The surface of the DUF971 domain-containing protein from Chloroflexota covered by this nanobody had two parts: a helix with the loop leading into it, and a patch of strands and loops with both hydrophobic and charged side chains.

Target: MTTDQKQTPLDIAIDLKQSEVRIKWQDGHTSVYALDFLRKNCPCALCEEERKKAEATPMYVMSPDLANALGELDPSRPAEKVGQYALQFFWTDGHRSGIYTYAYLRQLG

Starting nanobody: QVQLQESGGGLVQPGGSLRLSCAASGSVSGIIETGWYRQPPGKQREWVATILLEGRLNYADSVKGRFAISRDNAKNTVYLQMNDLKPEDTAVYYCNAQTEYSSSWGQGTQVTVSS

Structure prediction before any mutation:
Amino acid sequence: MTTDQKQTPLDIAIDLKQSEVRIKWQDGHTSVYALDFLRKNCPCALCEEERKKAEATPMYVMSPDLANALGELDPSRPAEKVGQYALQFFWTDGHRSGIYTYAYLRQLG
Amino acid sequence: QVQLQESGGGLVQPGGSLRLSCAASGSVSGIIETGWYRQPPGKQREWVATILLEGRLNYADSVKGRFAISRDNAKNTVYLQMNDLKPEDTAVYYCNAQTEYSSSWGQGTQVTVSS
């Protein structure tokens, strides 16, 4: 895992009213992620497998969890930092296995 | 890349215990999480438990209090201690190791809980 200014967050804001996460990075870039976008791009092994199946097989029917993702976070505990390298989000659909590294988040936006 | 080898599966009676092992080799220094998944007969693969690089543990609700995940960094091995096993725990259990960019799956080990 490489650490550089493009992947080092200075500020992380979770805006439940606007349904988005905003990250200001050390290199001056600001990323804005819609919550439903983050949920549909969950990097956990199962969600990654679902996206790979959908890309490889046009007739594939995605699991209900990913197909119907609402992108809503638990308002009492929306997210936590994981070490110095990632965020874990706590979705109202019970999904919490995805660990979003800052490198991955920067790749997304 | 990371290669994973599961072991420890078998046939056990309800209420019994098993300990699964997942030995990792290859580019193991890039692993940020390792987890156990299972595929019951005729069903989709489902998440069971994960252990994160910094040591945080996460469990599916269906296994909390019965299963324990742990890691031996010297052996590059992650374990799943399964206690109070029930017939619904019958599945092929897979190990997955996630890096920043991708993940790797093991070949799976069969766990059968039947009387």
């Amino acid at each position: 895992m490489t650490t550089d200014q493009k992947q080092t967050p200075l500020d992380i804001a979770i805006d439940l009213k606007q349904s988005e996460v905003r990250i200001k990075w050390q290199d001056g870039h600001t990323s804005v992620y819609a919550l439903d976008f983050l949920r549909k791009n969950c990097p956990c092994a199962l969600c990654e497998e679902e996206r790979k199946k959908a890309e490889a097989t046009p007739m594939y029917v995605m699991s209900p969890d990913l197909a119907n993702a609402l992108g809503e976070l638990d308002p009492s505990r929306p997210a936590e930092k994981v070490g110095q390298y990632a965020l874990q989000f706590f979705w109202t659909d019970g999904h919490r296995s995805g660990i979003y590294t800052y490198a991955y988040l920067r790749q997304l936006g | 890349q990371v290669q994973l080898q599961e072991s420890g599966g078998g046939l056990v009676q309800p209420g019994g215990s098993l300990r699964l092992s997942c030995a990792a080799s290859g580019s193991v220094s890039g692993i940020i999480e390792t987890g156990w998944y299972r595929q019951p007969p005729g069903k989709q693969r489902e998440w069971v438990a994960t252990i994160l690089l910094e040591g945080r543990l996460n469990y599916a609700d269906s296994v909390k209090g019965r299963f324990a995940i742990s890691r031996d960094n010297a052996k590059n091995t992650v374990y799943l201690q399964m206690n109070d096993l029930k017939p619904e725990d019958t599945a092929v259990y897979y190990c997955n190791a996630q890096t920043e960019y991708s993940s790797s799956w093991g070949q799976g080990t069969q766990v059968t809980v039947s009387s």

Numbering runs sequentially along each chain rather than by an antibody scheme. The structures and binding effects are computed estimates, still to be confirmed by experiment.

At the start, the binder's framework and CDR3 met the helix around the target's A45, while CDR2 lay against the target's V82, Y85, Q88 and I99. Each round edited the best binder so far, called the reference.

## Round 1: E100I

E100I replaced a CDR3 glutamate that only grazed the target's T101 and A103. Predicted affinity stayed about the same, and the reference stood. Isoleucine grazed the same residues, probably too lightly for its hydrophobicity to matter.

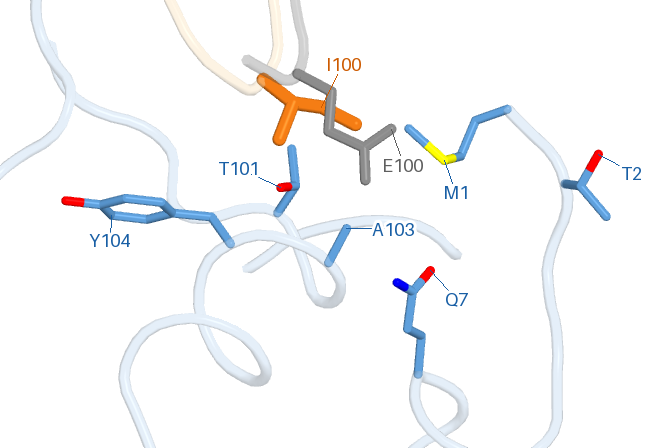
E100I near the target's T101 and A103, with the old side chain gray, the new one orange and target residues blue. In every panel, a dashed line is a polar contact in that particular model; only those that persist from model to model count as bonds in the text.

## Round 2: L52W/R56W

In CDR2, L52 packed against the target's V82 and I99, while R56 formed a salt bridge with E80 and hydrogen bonds to Q88 and the K81 backbone. For predicted binding, L52W/R56W was detrimental and was dropped. No reliable pose emerged. Two tryptophans may have crowded the patch, but neither could be blamed individually.

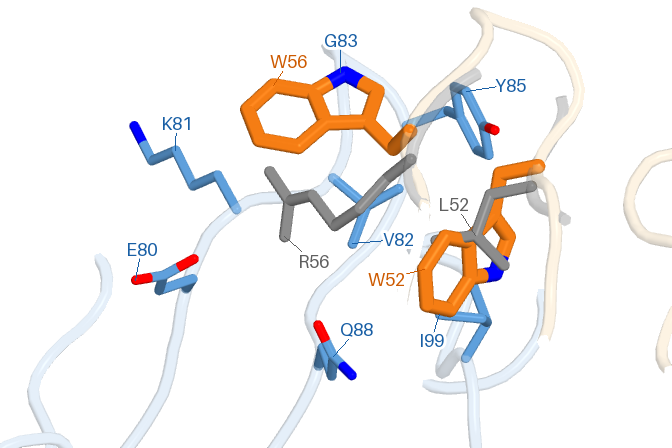
L52W/R56W beside the target's E80, V82, Q88 and I99.

## Round 3: N96V

N96V altered a CDR3 residue resting on the target's A45. The computed verdict was a gain, making this the reference. Valine kept that contact, and a nonpolar side chain probably suited the alanine's methyl group better than an amide did. The binder's S103 backbone also gained a hydrogen bond to the target's E48, and its W105 packed against L46.

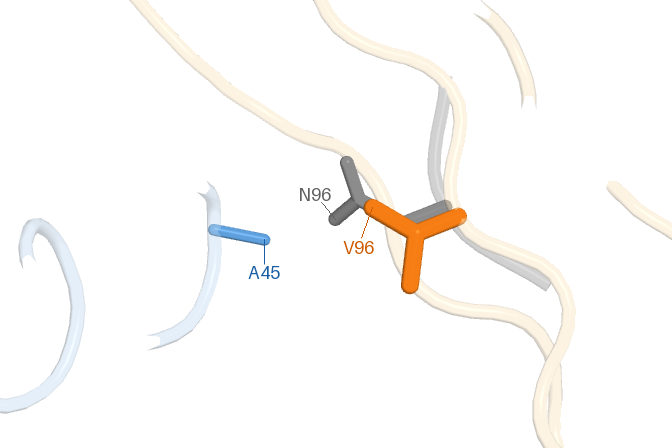
N96V against the target's A45.

## Round 4: L53S/Q98K

L53 in CDR2 brushed the target's Y85. Q98 in CDR3 hydrogen-bonded to the target's P43 and A45 backbones and packed against C44 and A45. Following L53S/Q98K, the modelled complex was far less stable, and the pair was discarded. Without a dependable pose, the cause remained unresolved.

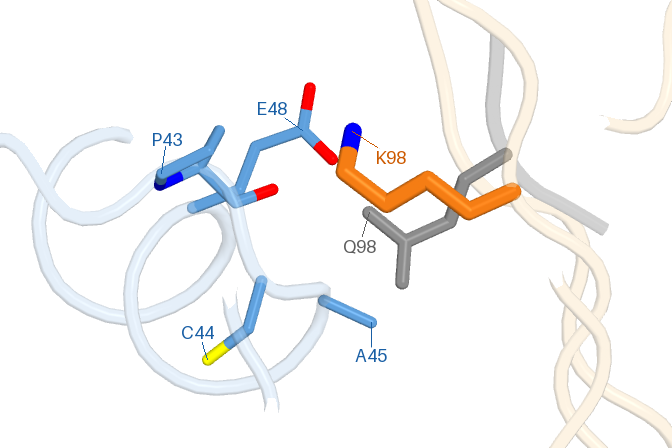
Q98K near the target's P43, C44 and A45.

## Round 5: Y101N/S102T

In CDR3, Y101 lay against the target's Q107, and S102 skimmed E48. The predicted outcome of Y101N/S102T was essentially no change, so the reference stayed. Both new residues skimmed the target's E48, and threonine also reached K52. The tyrosine's packing had apparently contributed little.

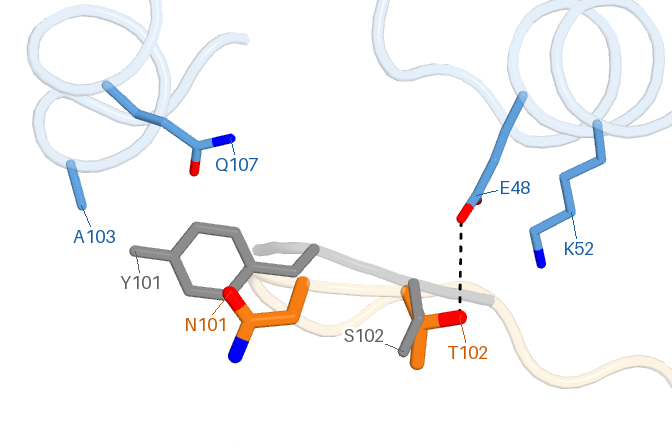
Y101N/S102T near the target's E48, K52 and Q107.

## Round 6: R56W/N58D

In CDR2, R56 was paired with the target's E80, and N58 hydrogen-bonded to Q88. R56W/N58D raised predicted affinity and became the reference.

Tryptophan covered the target's V82, Q88 and I99, while the binder's L52 lost contact with V82 and I99. Aspartate kept the Q88 bond and added a salt bridge to the target's R96. Burying nonpolar surface and pairing charges could both have helped, though this round did not separate them.

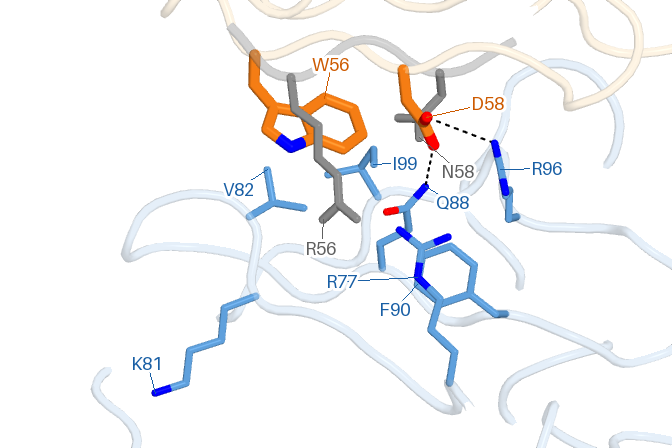
R56W/N58D among the target's V82, Q88, R96 and I99.

## Round 7: Y59P/S102F

Y59 in CDR2 bonded through its backbone to the target's R96, and S102 barely reached E48 and K52. For modelled binding, Y59P/S102F was roughly neutral and was not kept. Proline preserved the backbone bond, which needed no particular side chain, and phenylalanine found no lasting contact.

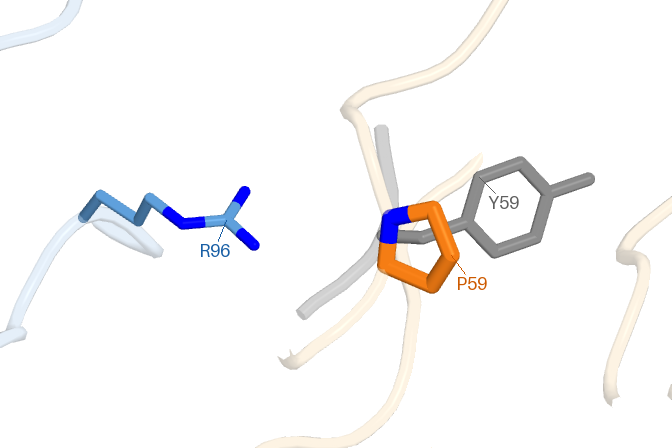
Y59P beside the target's R96.

## Round 8: W56R/Q98E

W56 covered the target's V82, Q88 and I99, while Q98 bonded to the P43 backbone and touched A45. W56R/Q98E registered a predicted loss and was rejected. Arginine regained the target's E80, but the binder's D58 lost its bond to Q88. Glutamate packed against the target's C44 and A45 and bonded to the A45 backbone. Losing the tryptophan's packing was a plausible cause.

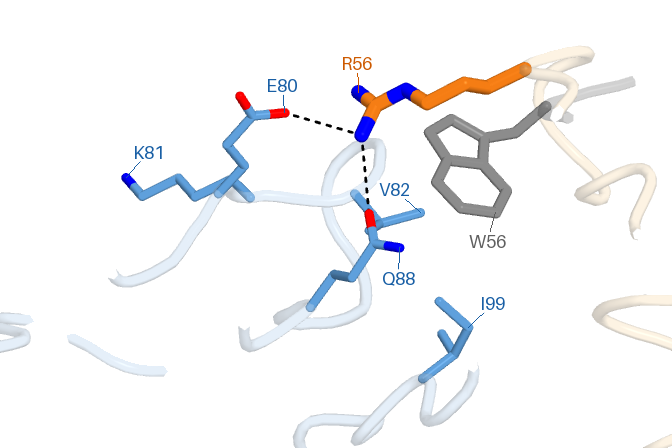
W56R near the target's E80, V82, Q88 and I99.

## Round 9: D58V/S103A

D58 held the target's Q88 and R96, and S103 in CDR3 hydrogen-bonded to E48. Following D58V/S103A, the complex was predicted to be less stable, so the reference remained. Valine packed against the target's V82 and I99, and alanine against A45, while the binder's W56 slipped off Q88 and I99. The new nonpolar contacts apparently did not repay the lost polar ones.

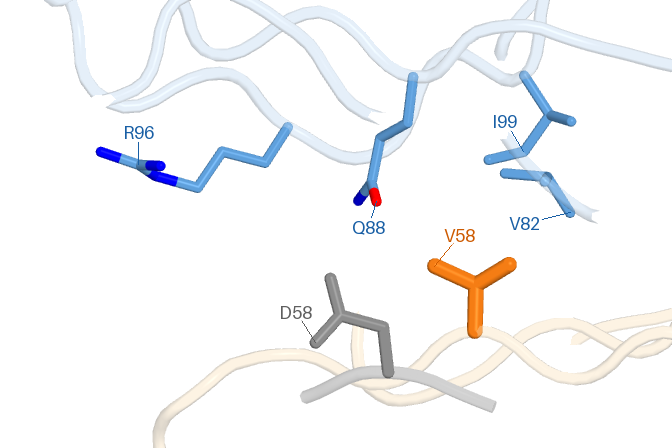
D58V among the target's V82, Q88, R96 and I99.

## Round 10: Q98E/S102G

Q98 contacted the target's P43 backbone and A45, and S102 lay at the fringe by E48 and K52. Q98E/S102G left predicted engagement about unchanged and was set aside. Glutamate bonded to the target's A45 backbone but approached the like-charged E48, while glycine stayed peripheral. This tolerance of Q98E pointed to W56R as the likelier culprit in round 8.

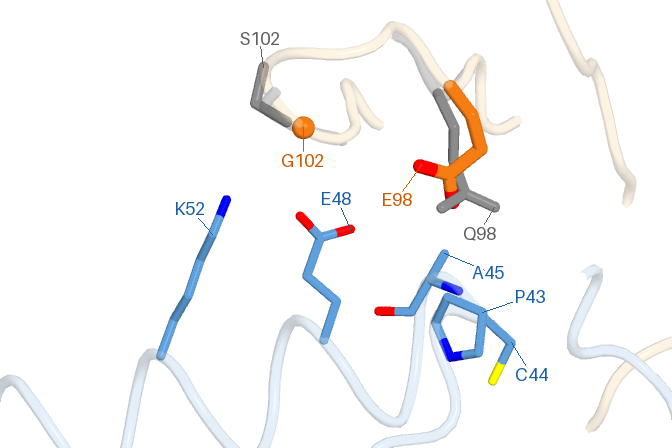
Q98E/S102G near the target's P43, A45, E48 and K52.

## Round 11: Y59N/S103W

Y59 made its backbone bond to the target's R96, and S103 bonded to E48. Y59N/S103W increased computed affinity and was carried forward. Asparagine retained the backbone bond. Tryptophan packed against the target's C44, A45 and E48 and hydrogen-bonded to the P43 backbone, which the binder's Q98 released. That broader contact made tryptophan the likelier contributor, although it was not tested alone.

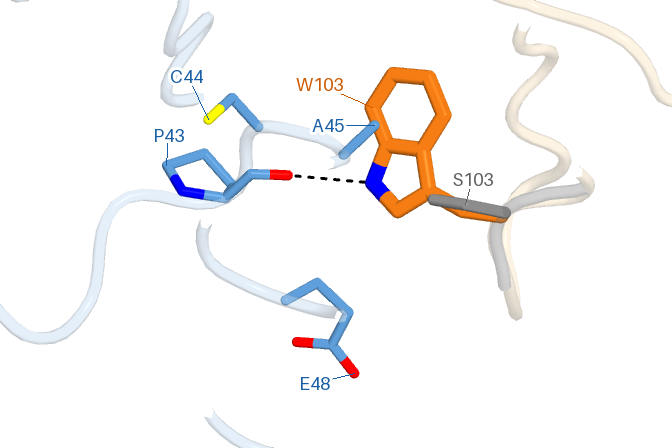
S103W against the target's P43, C44, A45 and E48.

## Round 12: W56Q/S102K

W56 rested on the target's V82, Q88 and I99, whereas S102 only brushed K52. For predicted binding, W56Q/S102K was strongly detrimental and was abandoned. Neither new residue held a stable contact. Since position 102 had tolerated several replacements, the missing aromatic ring was the more probable cause.

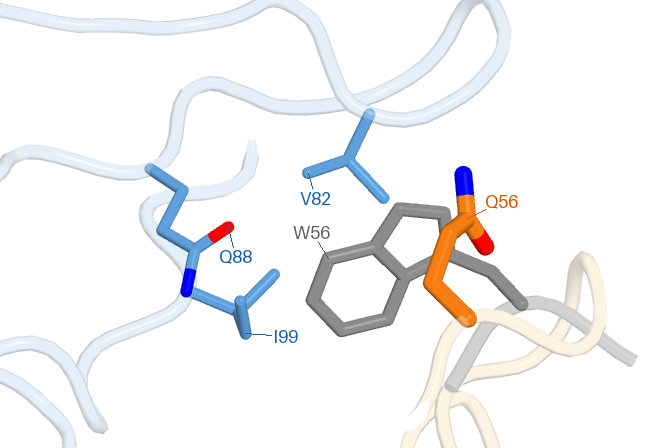
W56Q near the target's V82, Q88 and I99.

## Round 13: W56R/W103S

W56R/W103S removed the tryptophans covering the target's V82, Q88 and I99 and its P43, C44, A45 and E48. The computed verdict was a large loss, and the reference stood. Arginine bonded to the target's E80 and Q88, and serine bonded to E48 and touched A45. These mostly polar contacts seemed a poor substitute for two broad rings.

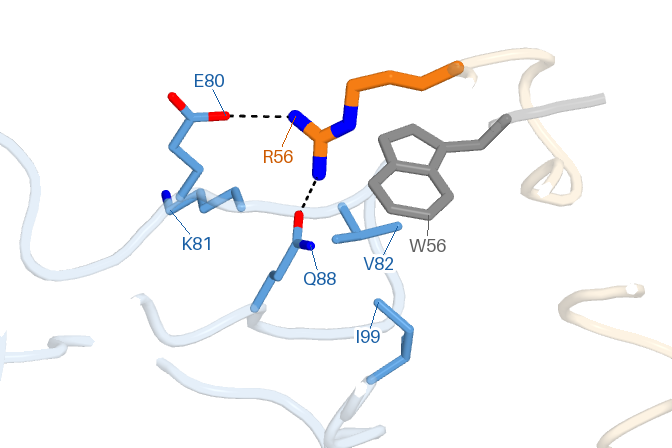
W56R beside the target's E80, V82, Q88 and I99.

## Round 14: D58N

D58N removed the charge from the residue linking the target's Q88 and R96. The modelled complex became far less stable, and aspartate was retained. Asparagine kept the Q88 hydrogen bond but lost the salt bridge, and the binder's W56 left Q88 and I99. Because the two side chains are nearly the same size, this single edit implicated the charge, which may also have helped seat the tryptophan.

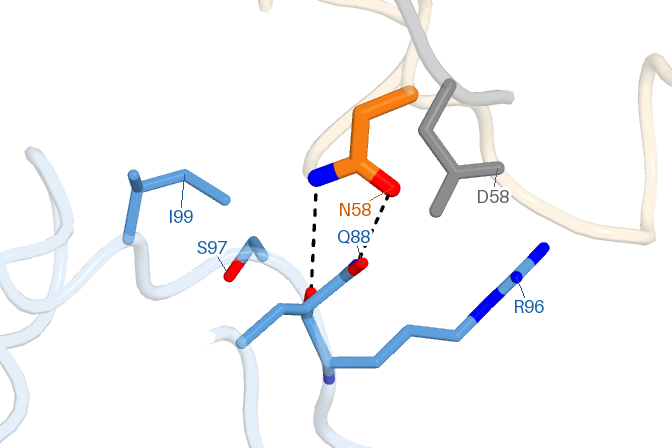
D58N between the target's Q88 and R96.

## Round 15: W56Y/D58Y

W56 covered the target's V82, Q88 and I99, and D58 bonded to Q88 and R96. The outcome of W56Y/D58Y was a steep fall in predicted engagement, so neither was kept. The binder's Y56 packed against the target's V82 and G83, and its Y58 against Q88. Loss of the salt bridge could have sufficed, leaving tyrosine's merit at 56 uncertain.

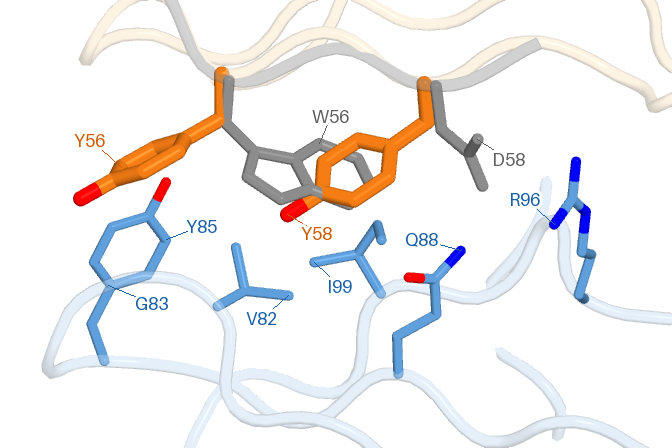
W56Y/D58Y near the target's V82, G83, Q88 and R96.

## Round 16: D58A/V96I

The binder's D58 engaged the target's Q88 and R96, and its V96 sat on A45. D58A/V96I sharply lowered predicted affinity and was discarded. Alanine only grazed the target's Q88 and I99, isoleucine had no persistent contact, and the binder's W56 again left Q88 and I99. The missing carboxylate was a likely cause, obscuring any effect of isoleucine.

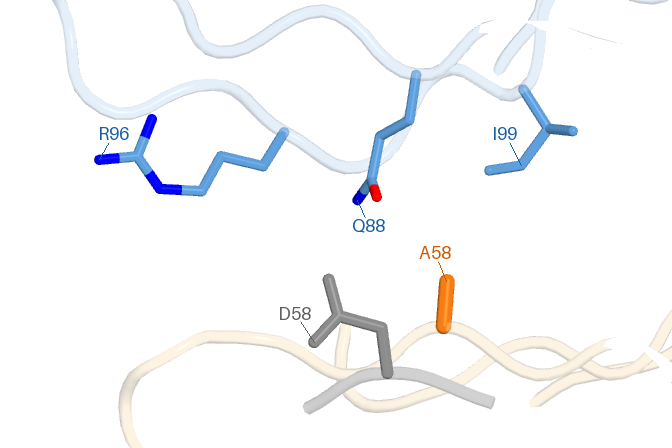
D58A near the target's Q88, R96 and I99.

## Round 17: D58S

D58S put a small hydroxyl side chain in place of the aspartate bonded to the target's Q88 and R96. For computed binding it was detrimental, and the reference held. Serine kept the Q88 bond but could not form the salt bridge, again suggesting that the charge mattered. The loss was smaller than with asparagine, perhaps because the binder's W56 kept its contacts.

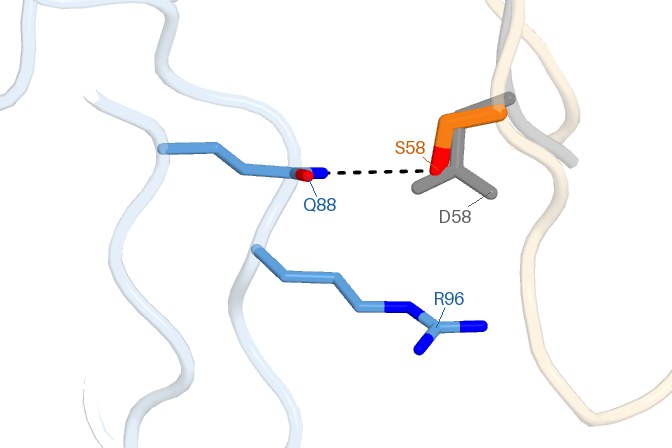
D58S beside the target's Q88 and R96.

## Round 18: E54D/Q98K

E54 in CDR2 packed against and hydrogen-bonded to the target's Y85, while Q98 now only brushed P43. E54D/Q98K brought a predicted gain and became the reference. Both new residues kept those contacts, so the edited sites did not explain the result. Elsewhere, the binder's Y37 gained a bond to the target's A45 backbone, and its L52 packed against I99. Q98K had accompanied a loss in round 4, but with a different partner edit and before W103 took over the bond to P43.

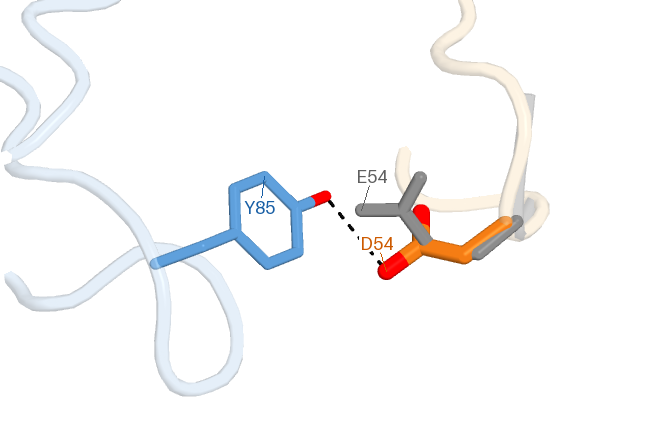
E54D beside the target's Y85.

## Round 19: L52V/V96F

The binder's L52 packed against the target's Y85 and I99, and its V96 against A45. Following L52V/V96F, the complex was predicted to be far less stable, and the pair was rejected. The binder took a different pose, with valine on the target's S97 and phenylalanine on A45. Shortening one side chain, enlarging the other, or both may have spoiled the fit.

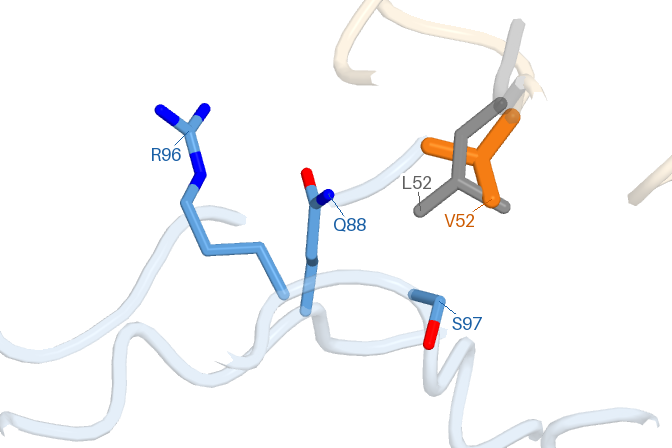
L52V near the target's Q88, R96 and S97, with the old binder laid onto the new pose.

## What the target favored

The best design was that of round 18, carrying E54D/R56W/N58D/Y59N/N96V/Q98K/S103W. Its predicted binding was far better than the starting nanobody's, and its interface was modelled with confidence.

Final nanobody: QVQLQESGGGLVQPGGSLRLSCAASGSVSGIIETGWYRQPPGKQREWVATILLDGWLDNADSVKGRFAISRDNAKNTVYLQMNDLKPEDTAVYYCVAKTEYSWSWGQGTQVTVSS

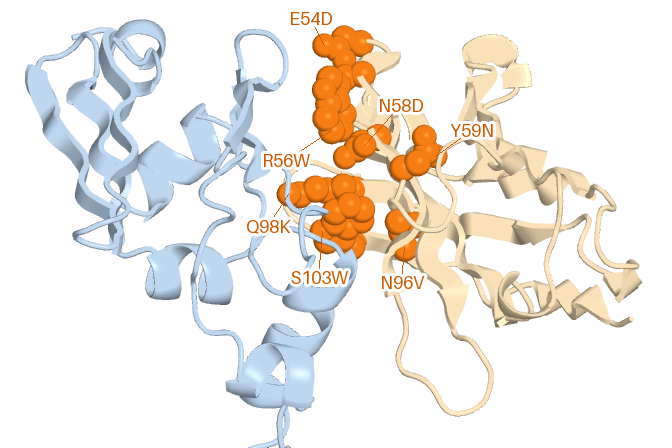
The final complex, with the target pale blue, the binder pale orange and the changed side chains as orange spheres.

On the strands and loops, the predictions favored a negative charge at binder position 58, pairing with the target's R96 and hydrogen-bonding to Q88. Beside it, they favored tryptophan at 56 over the target's V82, Q88 and I99. The binder's L52 and D54 held the target's Y85, and its N59 backbone and D61 added contacts to R96.

At the helix, they favored a compact nonpolar valine at binder position 96 against the target's A45 and, less certainly, tryptophan at 103 across P43, C44, A45 and E48. The binder's framework residues Y37, R45 and W105 completed this contact around the target's A45, L46 and E49.

Edits at binder positions 100 to 102 offered little. The predictions argued against neutralizing D58 or exchanging W56 for arginine or glutamine, and more tentatively against changing L52 or enlarging V96, which were tested only in pairs.